A tryptophan, the only one in the protein, sat on a strand at the site studied here, among helices and loops of a putative 4-hydroxy-4-methyl-2-oxoglutarate aldolase from a Dehalococcoidia bacterium. The binder was a 65-residue miniprotein. All structures and binding outcomes were computer predictions, not measurements.

Target: MIGQAVERVDPAILRLLENVSTATLHTVLHRLGYSRVFMAGLRPFSRGRHLVGQALTVRYLPAREDFPPPTREEMPAYPQRVAIELVQPGDVMVIDAGGDCTAGTLGDILITRIAYRGGVGVVVDGALRDSPAIAELEIPCFARCAHAAASYTRLRAWDVNIPVRCAGVLVLPGDILVGDDDGVIVLPRAVARQAAELAAEQEQLEAYIRERVGAGTPLAEAYPPSDAFLAEYRARQTRTG

Starting binder: RSLYREYMRQRIKRYIKIFKEAIEEFEEDDDDGDDDDKDDREYYEKFYKKLKRILKKIDEEEDEE

Structure prediction before any mutation:
Amino acid sequence: MIGQAVERVDPAILRLLENVSTATLHTVLHRLGYSRVFMAGLRPFSRGRHLVGQALTVRYLPAREDFPPPTREEMPAYPQRVAIELVQPGDVMVIDAGGDCTAGTLGDILITRIAYRGGVGVVVDGALRDSPAIAELEIPCFARCAHAAASYTRLRAWDVNIPVRCAGVLVLPGDILVGDDDGVIVLPRAVARQAAELAAEQEQLEAYIRERVGAGTPLAEAYPPSDAFLAEYRARQTRTG
Amino acid sequence: RSLYREYMRQRIKRYIKIFKEAIEEFEEDDDDGDDDDKDDREYYEKFYKKLKRILKKIDEEEDEE
Repeated sequence: MIGQAVERVDPAILRLLENVSTATLHTVLHRLGYSRVFMAGLRPFSRGRHLVGQALTVRYLPAREDFPPPTREEMPAYPQRVAIELVQPGDVMVIDAGGDCTAGTLGDILITRIAYRGGVGVVVDGALRDSPAIAELEIPCFARCAHAAASYTRLRAWDVNIPVRCAGVLVLPGDILVGDDDGVIVLPRAVARQAAELAAEQEQLEAYIRERVGAGTPLAEAYPPSDAFLAEYRARQTRTG
Repeated sequence: RSLYREYMRQRIKRYIKIFKEAIEEFEEDDDDGDDDDKDDREYYEKFYKKLKRILKKIDEEEDEE
């Protein structure tokens, strides 16, 4: 896994995912045989935002005194800074800090730079620094925790664009991430189109189910939907399409 | 021969390769009319040069020992 450029997925896949919840994606991915895709324990730093993008991964490890922090002159080669400057439009920076909540892995200034580079989100299994400022930024950010401390003596960015574990989930560079107020889910590239199409269809069906249940249709008929209910749904889709 | 310095050297060489390959991809596309592409290529070239300078300085410091 040497850091080759991450191949971009078809934008049509990403557009389908803009209106798909993490809950629907979880159901679809389970049907496709994927059971460990939801990043438990991460929370959004601003509500009501939807994340869709491809992973640029960074691994943080504990600091140790025989590996001192970079000097000012060495800072451009520091893996955290290299990762930020590698951001392409549509990237989500995914940070594996092992759940260490004792120091922030990024602050609002570095996330501002990520956004400028075209990054569409940040996902951290660890802490972010200065959560009120981060909440005002234009891209969604998810993390396990917030902390006031910078990472200087506690953590070191170590690797860029390698497989990581983030909140108990495998993330490969280029995997698709979808996030909402419940959290973040990983959509493996191998099933990206299939999962996105199934999830978009499921969302439409569930919107119809919710409408019908809210209008009095019994759950025994609507959820799971009977064959007759599905026939009515399909007939409606043909008339409106 | 410090393990720290050797580790840094290996990392920087890898990053130099990544940015060099990214720069070559802009050249292969032969797309010179898009302002966004120009900004990215120029930026990658600047960063590539910074990385090479840092590597050279690390090599020079080892030669003095």

## Variant 1: L3P, E25R

After L3P and E25R, the binder was predicted to hold the target more tightly than the starting design, which had no reliable placement. Both positions lay in the binder's first helix, where P3 grazed target F67 and R25 grazed target A5. Such light contacts did not explain the gain. Both edits were carried forward into the running best.

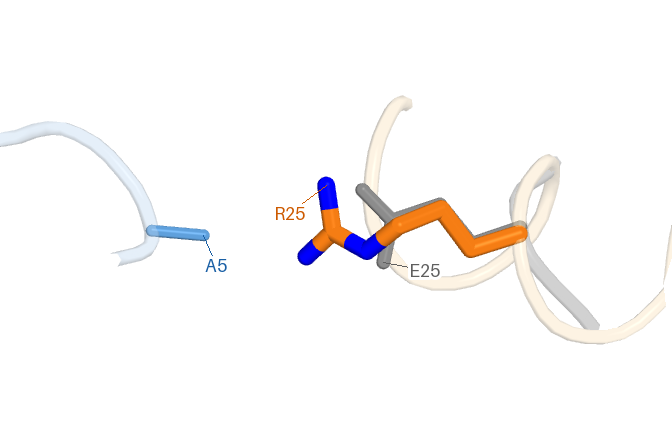
E25R near target A5, with the old side chain gray, the new one orange and target residues blue. Here and below, any dashes link polar atoms that lie close in one sampled model; some don't hold up in repeat predictions, and the text doesn't count them.

## Variant 2: I18Q

With I18Q, the binder was expected to bind less tightly. Its I18, on the first helix, had rested against target L86, and the variant could not be placed reliably. A polar amide may have been a poor partner for that leucine in this design.

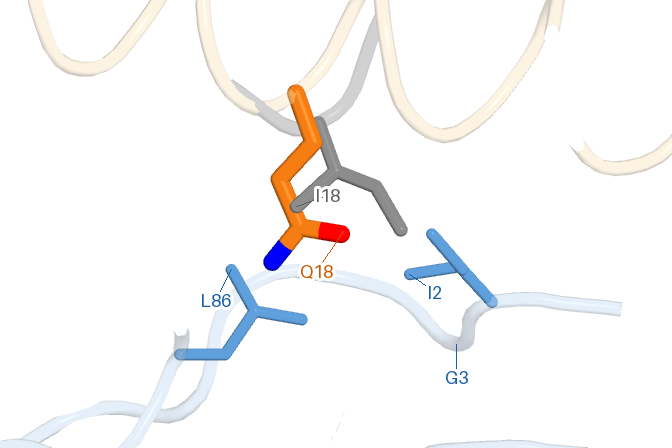
I18Q with target I2, G3 and L86.

## Variant 3: A22L

The predicted outcome of A22L was a gain in binding. Binder A22 had made no lasting contact, whereas the longer leucine reached target A5 and Q88, probably filling a gap. Further along the first helix, Y7 and R11 engaged target D159 and Y15 hydrogen-bonded to the target's V160 backbone, while contacts with target F67, P68 and E74 were shed. A22L was kept.

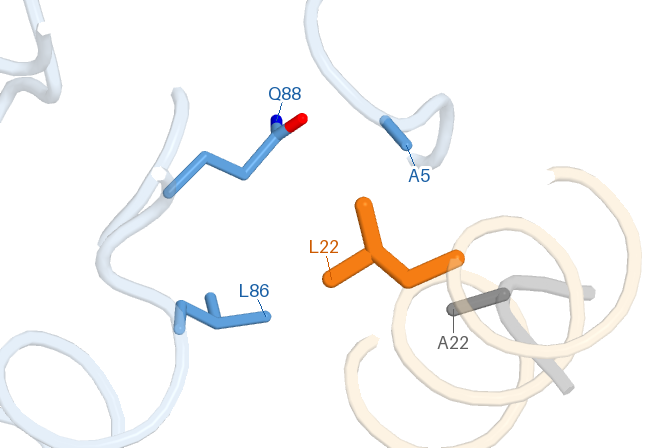
A22L with target A5, L86 and Q88.

## Variant 4: R11D, R14K, F19M, L51F

The sequence containing R11D, R14K, F19M and L51F bound far more loosely in the model, with no dependable placement. Binder R11 had hydrogen-bonded to the target's W158 backbone, and R14 had formed a salt bridge with target D159. Binder F19 had covered target E85 and L86, and L51, on the second helix, had met target A77. Placing an aspartate near D159 may have caused repulsion, but no edit was isolated.

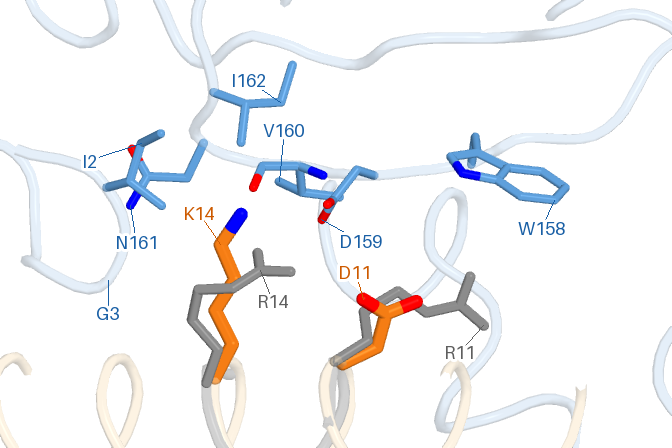
R11D and R14K, laid onto the earlier design's pose, near target G3, W158 and D159.

## Variant 5: I18Q

Carrying I18Q, now alongside L22, the binder was predicted to fall far short of the running best. Its I18 had by then nestled among target G3, Q4, A5, L86 and N161. Glutamine again left no reliable pose, suggesting that this design depended on the isoleucine's nonpolar bulk.

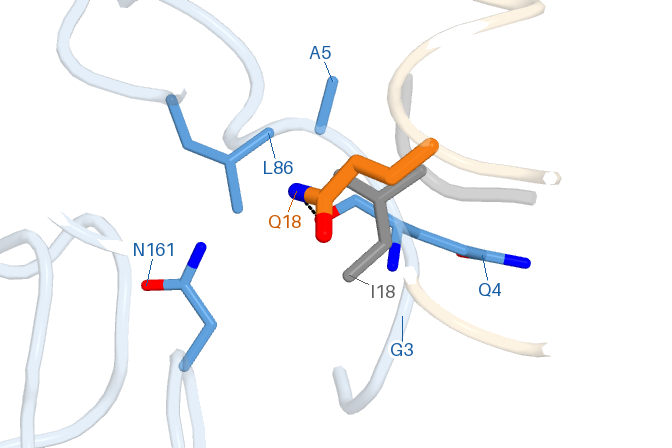
I18Q with target G3, Q4, A5, L86 and N161.

## Variant 6: Y15N, K57R

Predicted binding under Y15N and K57R was impaired. Binder Y15 had lain against target V82 and V160, hydrogen-bonding to D159 and the V160 backbone; the small asparagine retained only V82. On the second helix, R57 did not reproduce the salt bridge from K57 to target E73. Binder Y7 and R11 also lost contacts with the target strand, although Y4 regained target P68 and E74. Either edit could have been responsible.

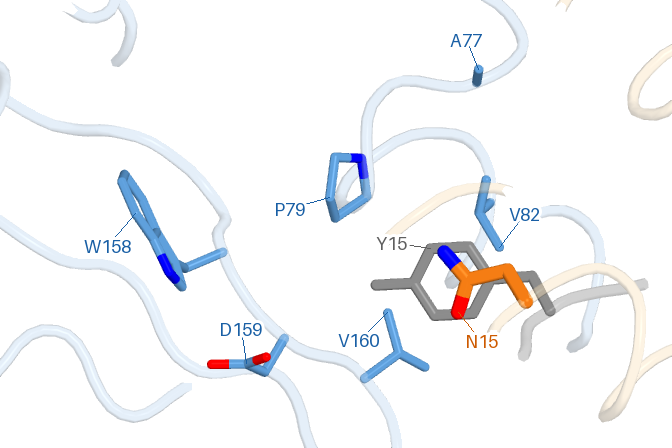
Y15N with target V82, D159 and V160.

## Variant 7: I12A, R25L

After I12A and R25L, the modelled hold on the target was far looser, and the pose became uncertain. Binder I12 had touched target A77, and R25 had hydrogen-bonded to the backbone of target A5 and V6. Alanine offered less reach and leucine no side-chain hydrogen-bond donor, so both changes plausibly contributed.

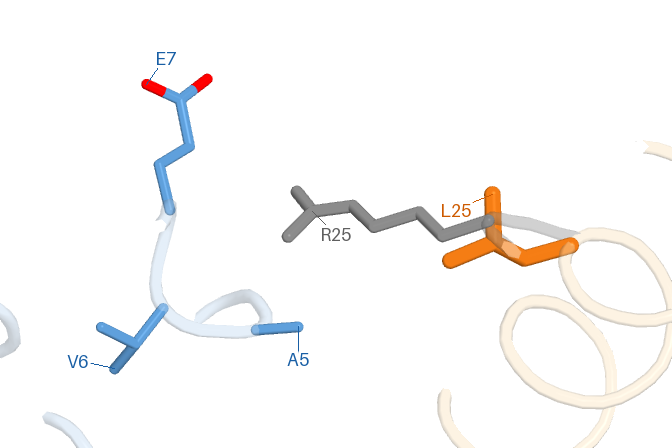
R25L with target A5, V6 and E7.

## Variant 8: R14N, Y15N

With R14N and Y15N, the binder was expected to bind far less tightly, and no firm pose emerged. The edits removed both the charge that paired with target D159 and the ring that covered target V82 and V160. The drop exceeded that of variant 6, perhaps because neighboring supports were removed together.

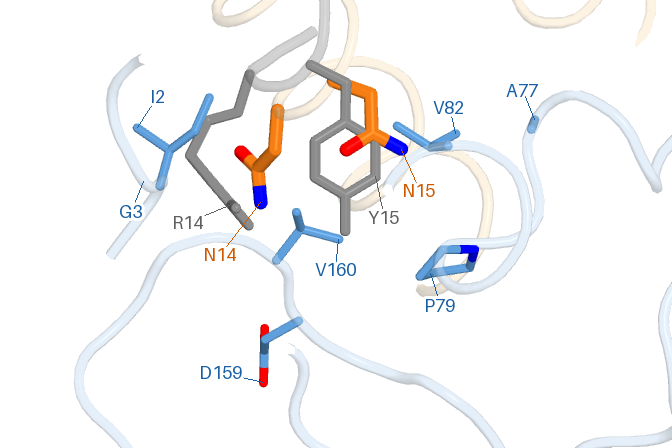
Y15N and R14N with target G3, V82, D159 and V160.

## Variant 9: Y15L, E21D

The computed outcome of Y15L and E21D was a large loss of binding, without a trustworthy pose. Leucine kept binder position 15 hydrophobic but lacked the ring's breadth. Binder E21 had touched target Q4 and hydrogen-bonded to the A5 backbone, which the shorter aspartate may have been unable to reach.

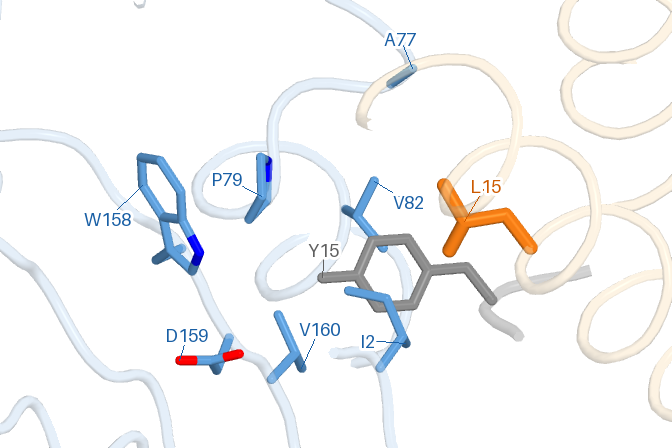
Y15L with target V82, D159 and V160.

## Variant 10: M8D, K17E, F19D, F47K

The sequence containing M8D, K17E, F19D and F47K was predicted to bind far more loosely and had no settled position. Binder M8 had met target E74, K17 had brushed target G3, and F19 and F47 had together covered target P76, V82, E85 and L86. Aspartates beside the target's glutamates, and charges on its nonpolar surface, were likely liabilities.

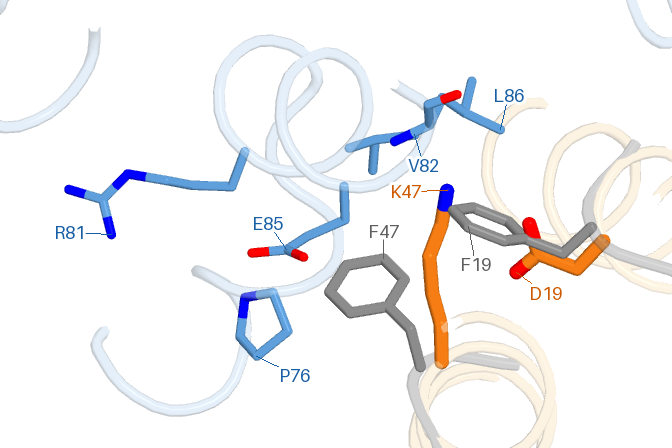
F47K and F19D, laid onto the earlier design's pose, near target P76, V82, E85 and L86.

## Variant 11: I18Q, F47N

Carrying I18Q and F47N, the binder outperformed the running best in predicted binding. Its Q18 kept the isoleucine's neighbors and added a hydrogen bond to target N161. On the second helix, N47 released target P76 and V82 but stayed against E85. Binder R25 gained a hydrogen bond to target Q88, and Y43 reached target R113.

Only F47N separated this sequence from variant 5, so the smaller residue may have let the binder settle where glutamine could be accommodated. F47N was never tested alone. Both edits were kept.

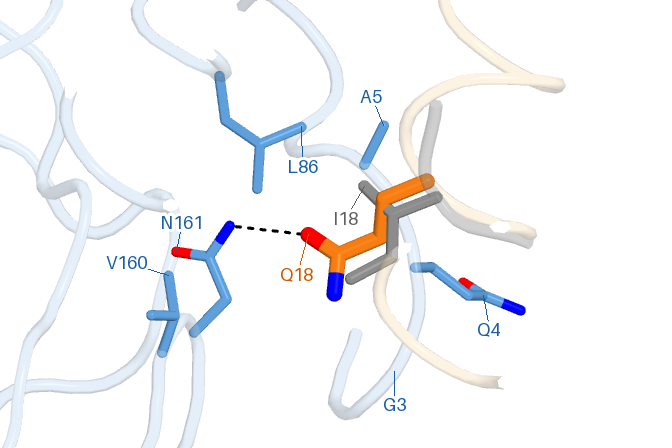
I18Q with target G3, Q4, A5, L86 and N161.

## Variant 12: F19V, D40E

Under F19V and D40E, predicted binding was severely impaired and the placement uncertain. Valine offered less surface than binder F19 had presented to target E85 and L86, and its branching suits helices less well. Glutamate retained the charge of binder D40, but its length may have disturbed the salt bridge with target R117.

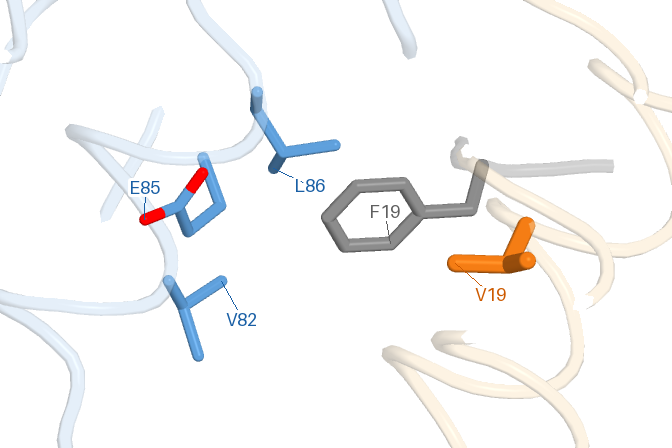
F19V with target V82, E85 and L86.

## Variant 13: I12E, R14H

After I12E and R14H, the binder was predicted to hold on far more loosely, with no reliable pose. Glutamate put a charge where binder I12 had met the methyl group of target A77. Histidine, usually neutral, was unlikely to preserve the salt bridge from binder R14 to target D159. Their effects could not be separated.

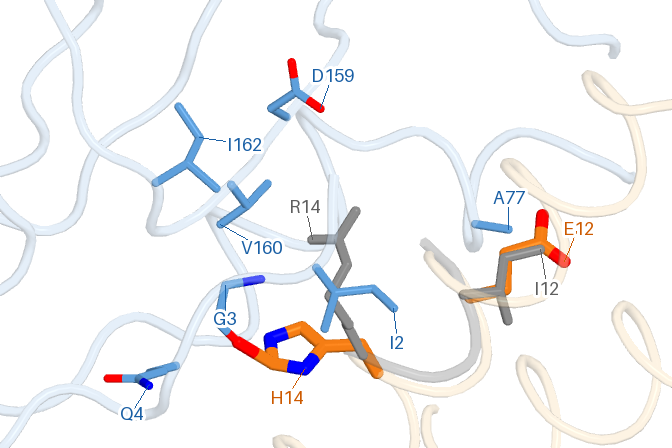
R14H and I12E with target G3, A77 and D159.

## Variant 14: Y4M, Y15K

With Y4M and Y15K, the binder was expected to bind far less tightly and could not be positioned with confidence. Its Y4 had rested against target F67 and W158, and its Y15 against target V82 and V160. Flexible chains, one of them charged, probably fitted these hydrophobic patches less well than the rings had.

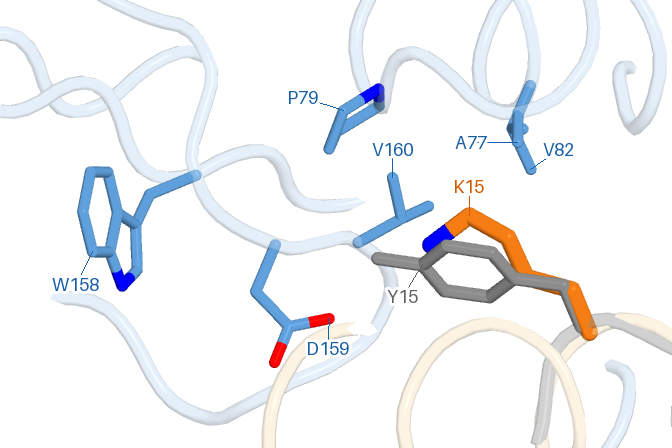
Y15K, laid onto the earlier design's pose, near target V82, D159 and V160.

## Variant 15: Y7Q, R11M, R25I, I54L

The predicted outcome of Y7Q, R11M, R25I and I54L was a large loss of binding, again without a firm pose. Binder Y7 and R11 had gripped target W158 and D159, R25 had hydrogen-bonded to target A5, V6 and Q88, and I54 had touched target P76 and A77. Losing the arginines' hydrogen bonds was a plausible cause, though not an isolated one.

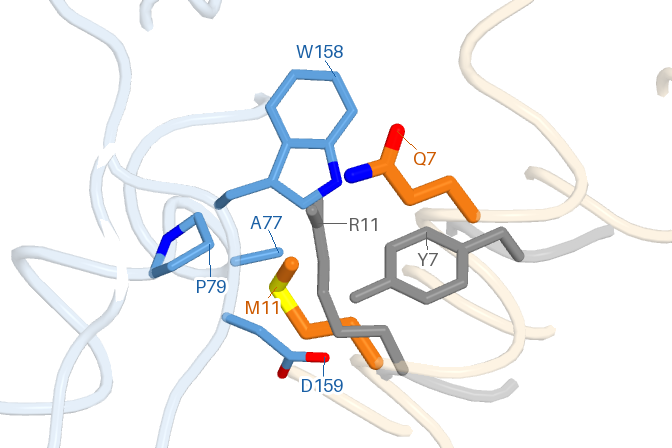
R11M and Y7Q, laid onto the earlier design's pose, near target P79, W158 and D159.

## Variant 16: R14N, Y15F, I16M, D39K

The sequence containing R14N, Y15F, I16M and D39K bound more tightly in the model. Binder N14 gave up the salt bridge with target D159, but touched target I2 and hydrogen-bonded to the G3 backbone. Binder F15 lost the tyrosine's hydrogen bonds while covering target P79 as well as V82 and V160. Positions 16 and 39 made no lasting target contact before or after.

Elsewhere, binder Y4 gained target P68 and E74, and Y7 lost its hydrogen bond to target D159. Comparison with variant 8 suggested that the ring at position 15 mattered more than its hydroxyl, although the sequences differed elsewhere too. All four edits were kept, with none individually credited.

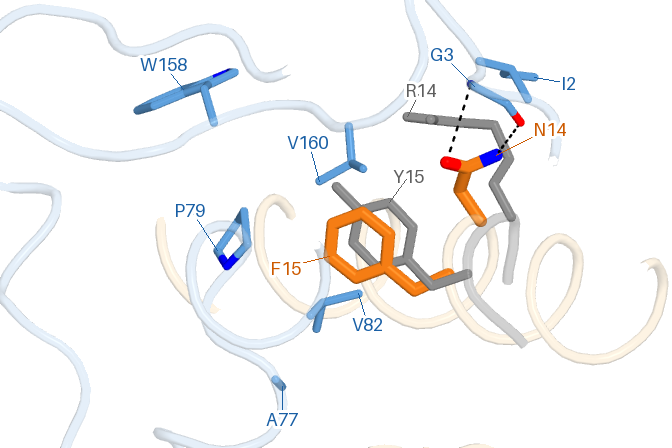
Y15F and R14N with target I2, G3, P79, V82 and V160.

## Variant 17: R1S

Carrying R1S, the binder roughly matched the running best in predicted binding. Neither residue at this terminal loop position engaged the target, which probably explained the indifference. The edit was not kept.

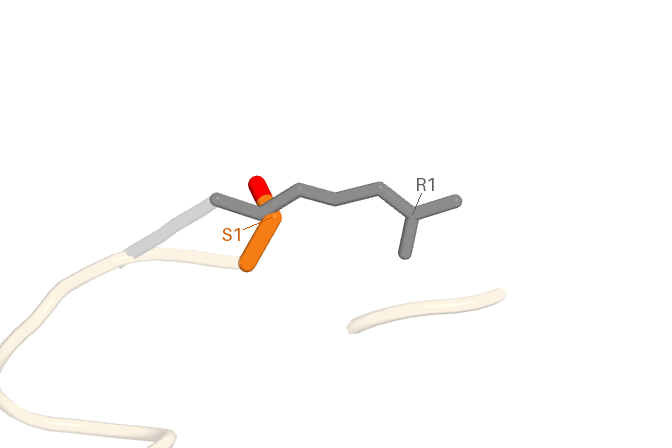
R1S, with no target residue close enough to be drawn.

## Variant 18: E61K

Predicted binding under E61K was essentially preserved. The charge reversal, late in the binder's second helix, neither made nor broke a lasting target contact, and it was not kept.

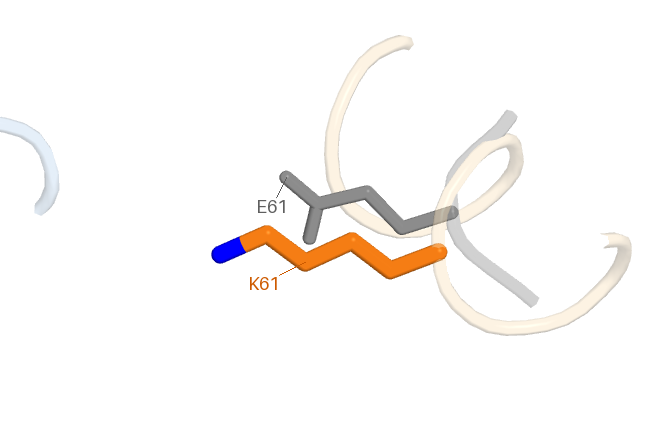
E61K, with no target residue near enough to be shown.

## What the predictions favored

Variant 16 was the overall best, with a confidently modelled interface and far better predicted binding than the start. It carried L3P, R14N, Y15F, I16M, I18Q, A22L, E25R, D39K and F47N.

Final binder: RSPYREYMRQRIKNFMKQFKELIERFEEDDDDGDDDDKKDREYYEKNYKKLKRILKKIDEEEDEE

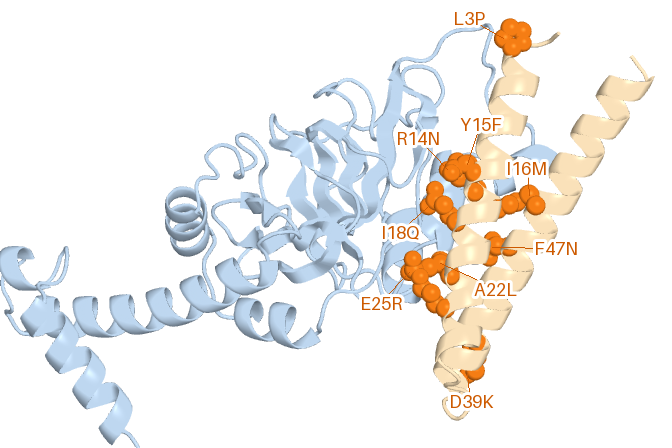
The final complex, with the target pale blue, the binder pale orange and side chains differing from the start as orange spheres.

The predictions favored a first helix with aromatic rings at binder positions 4 and 7 against target F67 and W158, and at 15 and 19 over target P79, V82, L86 and V160. Binder L22, the only gain from a lone edit, supplied nonpolar bulk against target A5 and Q88. Polar residues completed this face: binder R11 paired with target D159, while N14, E21 and R25 hydrogen-bonded to the backbone near the target's amino terminus. Glutamine at 18 reached target V160 and N161, but was favored only alongside N47.

On the second helix, the favored design paired D40 with target R117 and hydrogen-bonded Y43 to target E85 and R113, and Y44 to the target's V87 backbone. Binder L51 and I54, with I12 from the first helix, presented aliphatic surface to target P76 and A77.

The predictions argued against nonaromatic residues at binder positions 15 and 19, acids facing target E74, E85 or D159, and removal of the arginines at 11 and 25. These warnings came from combined edits, so each remained an inference.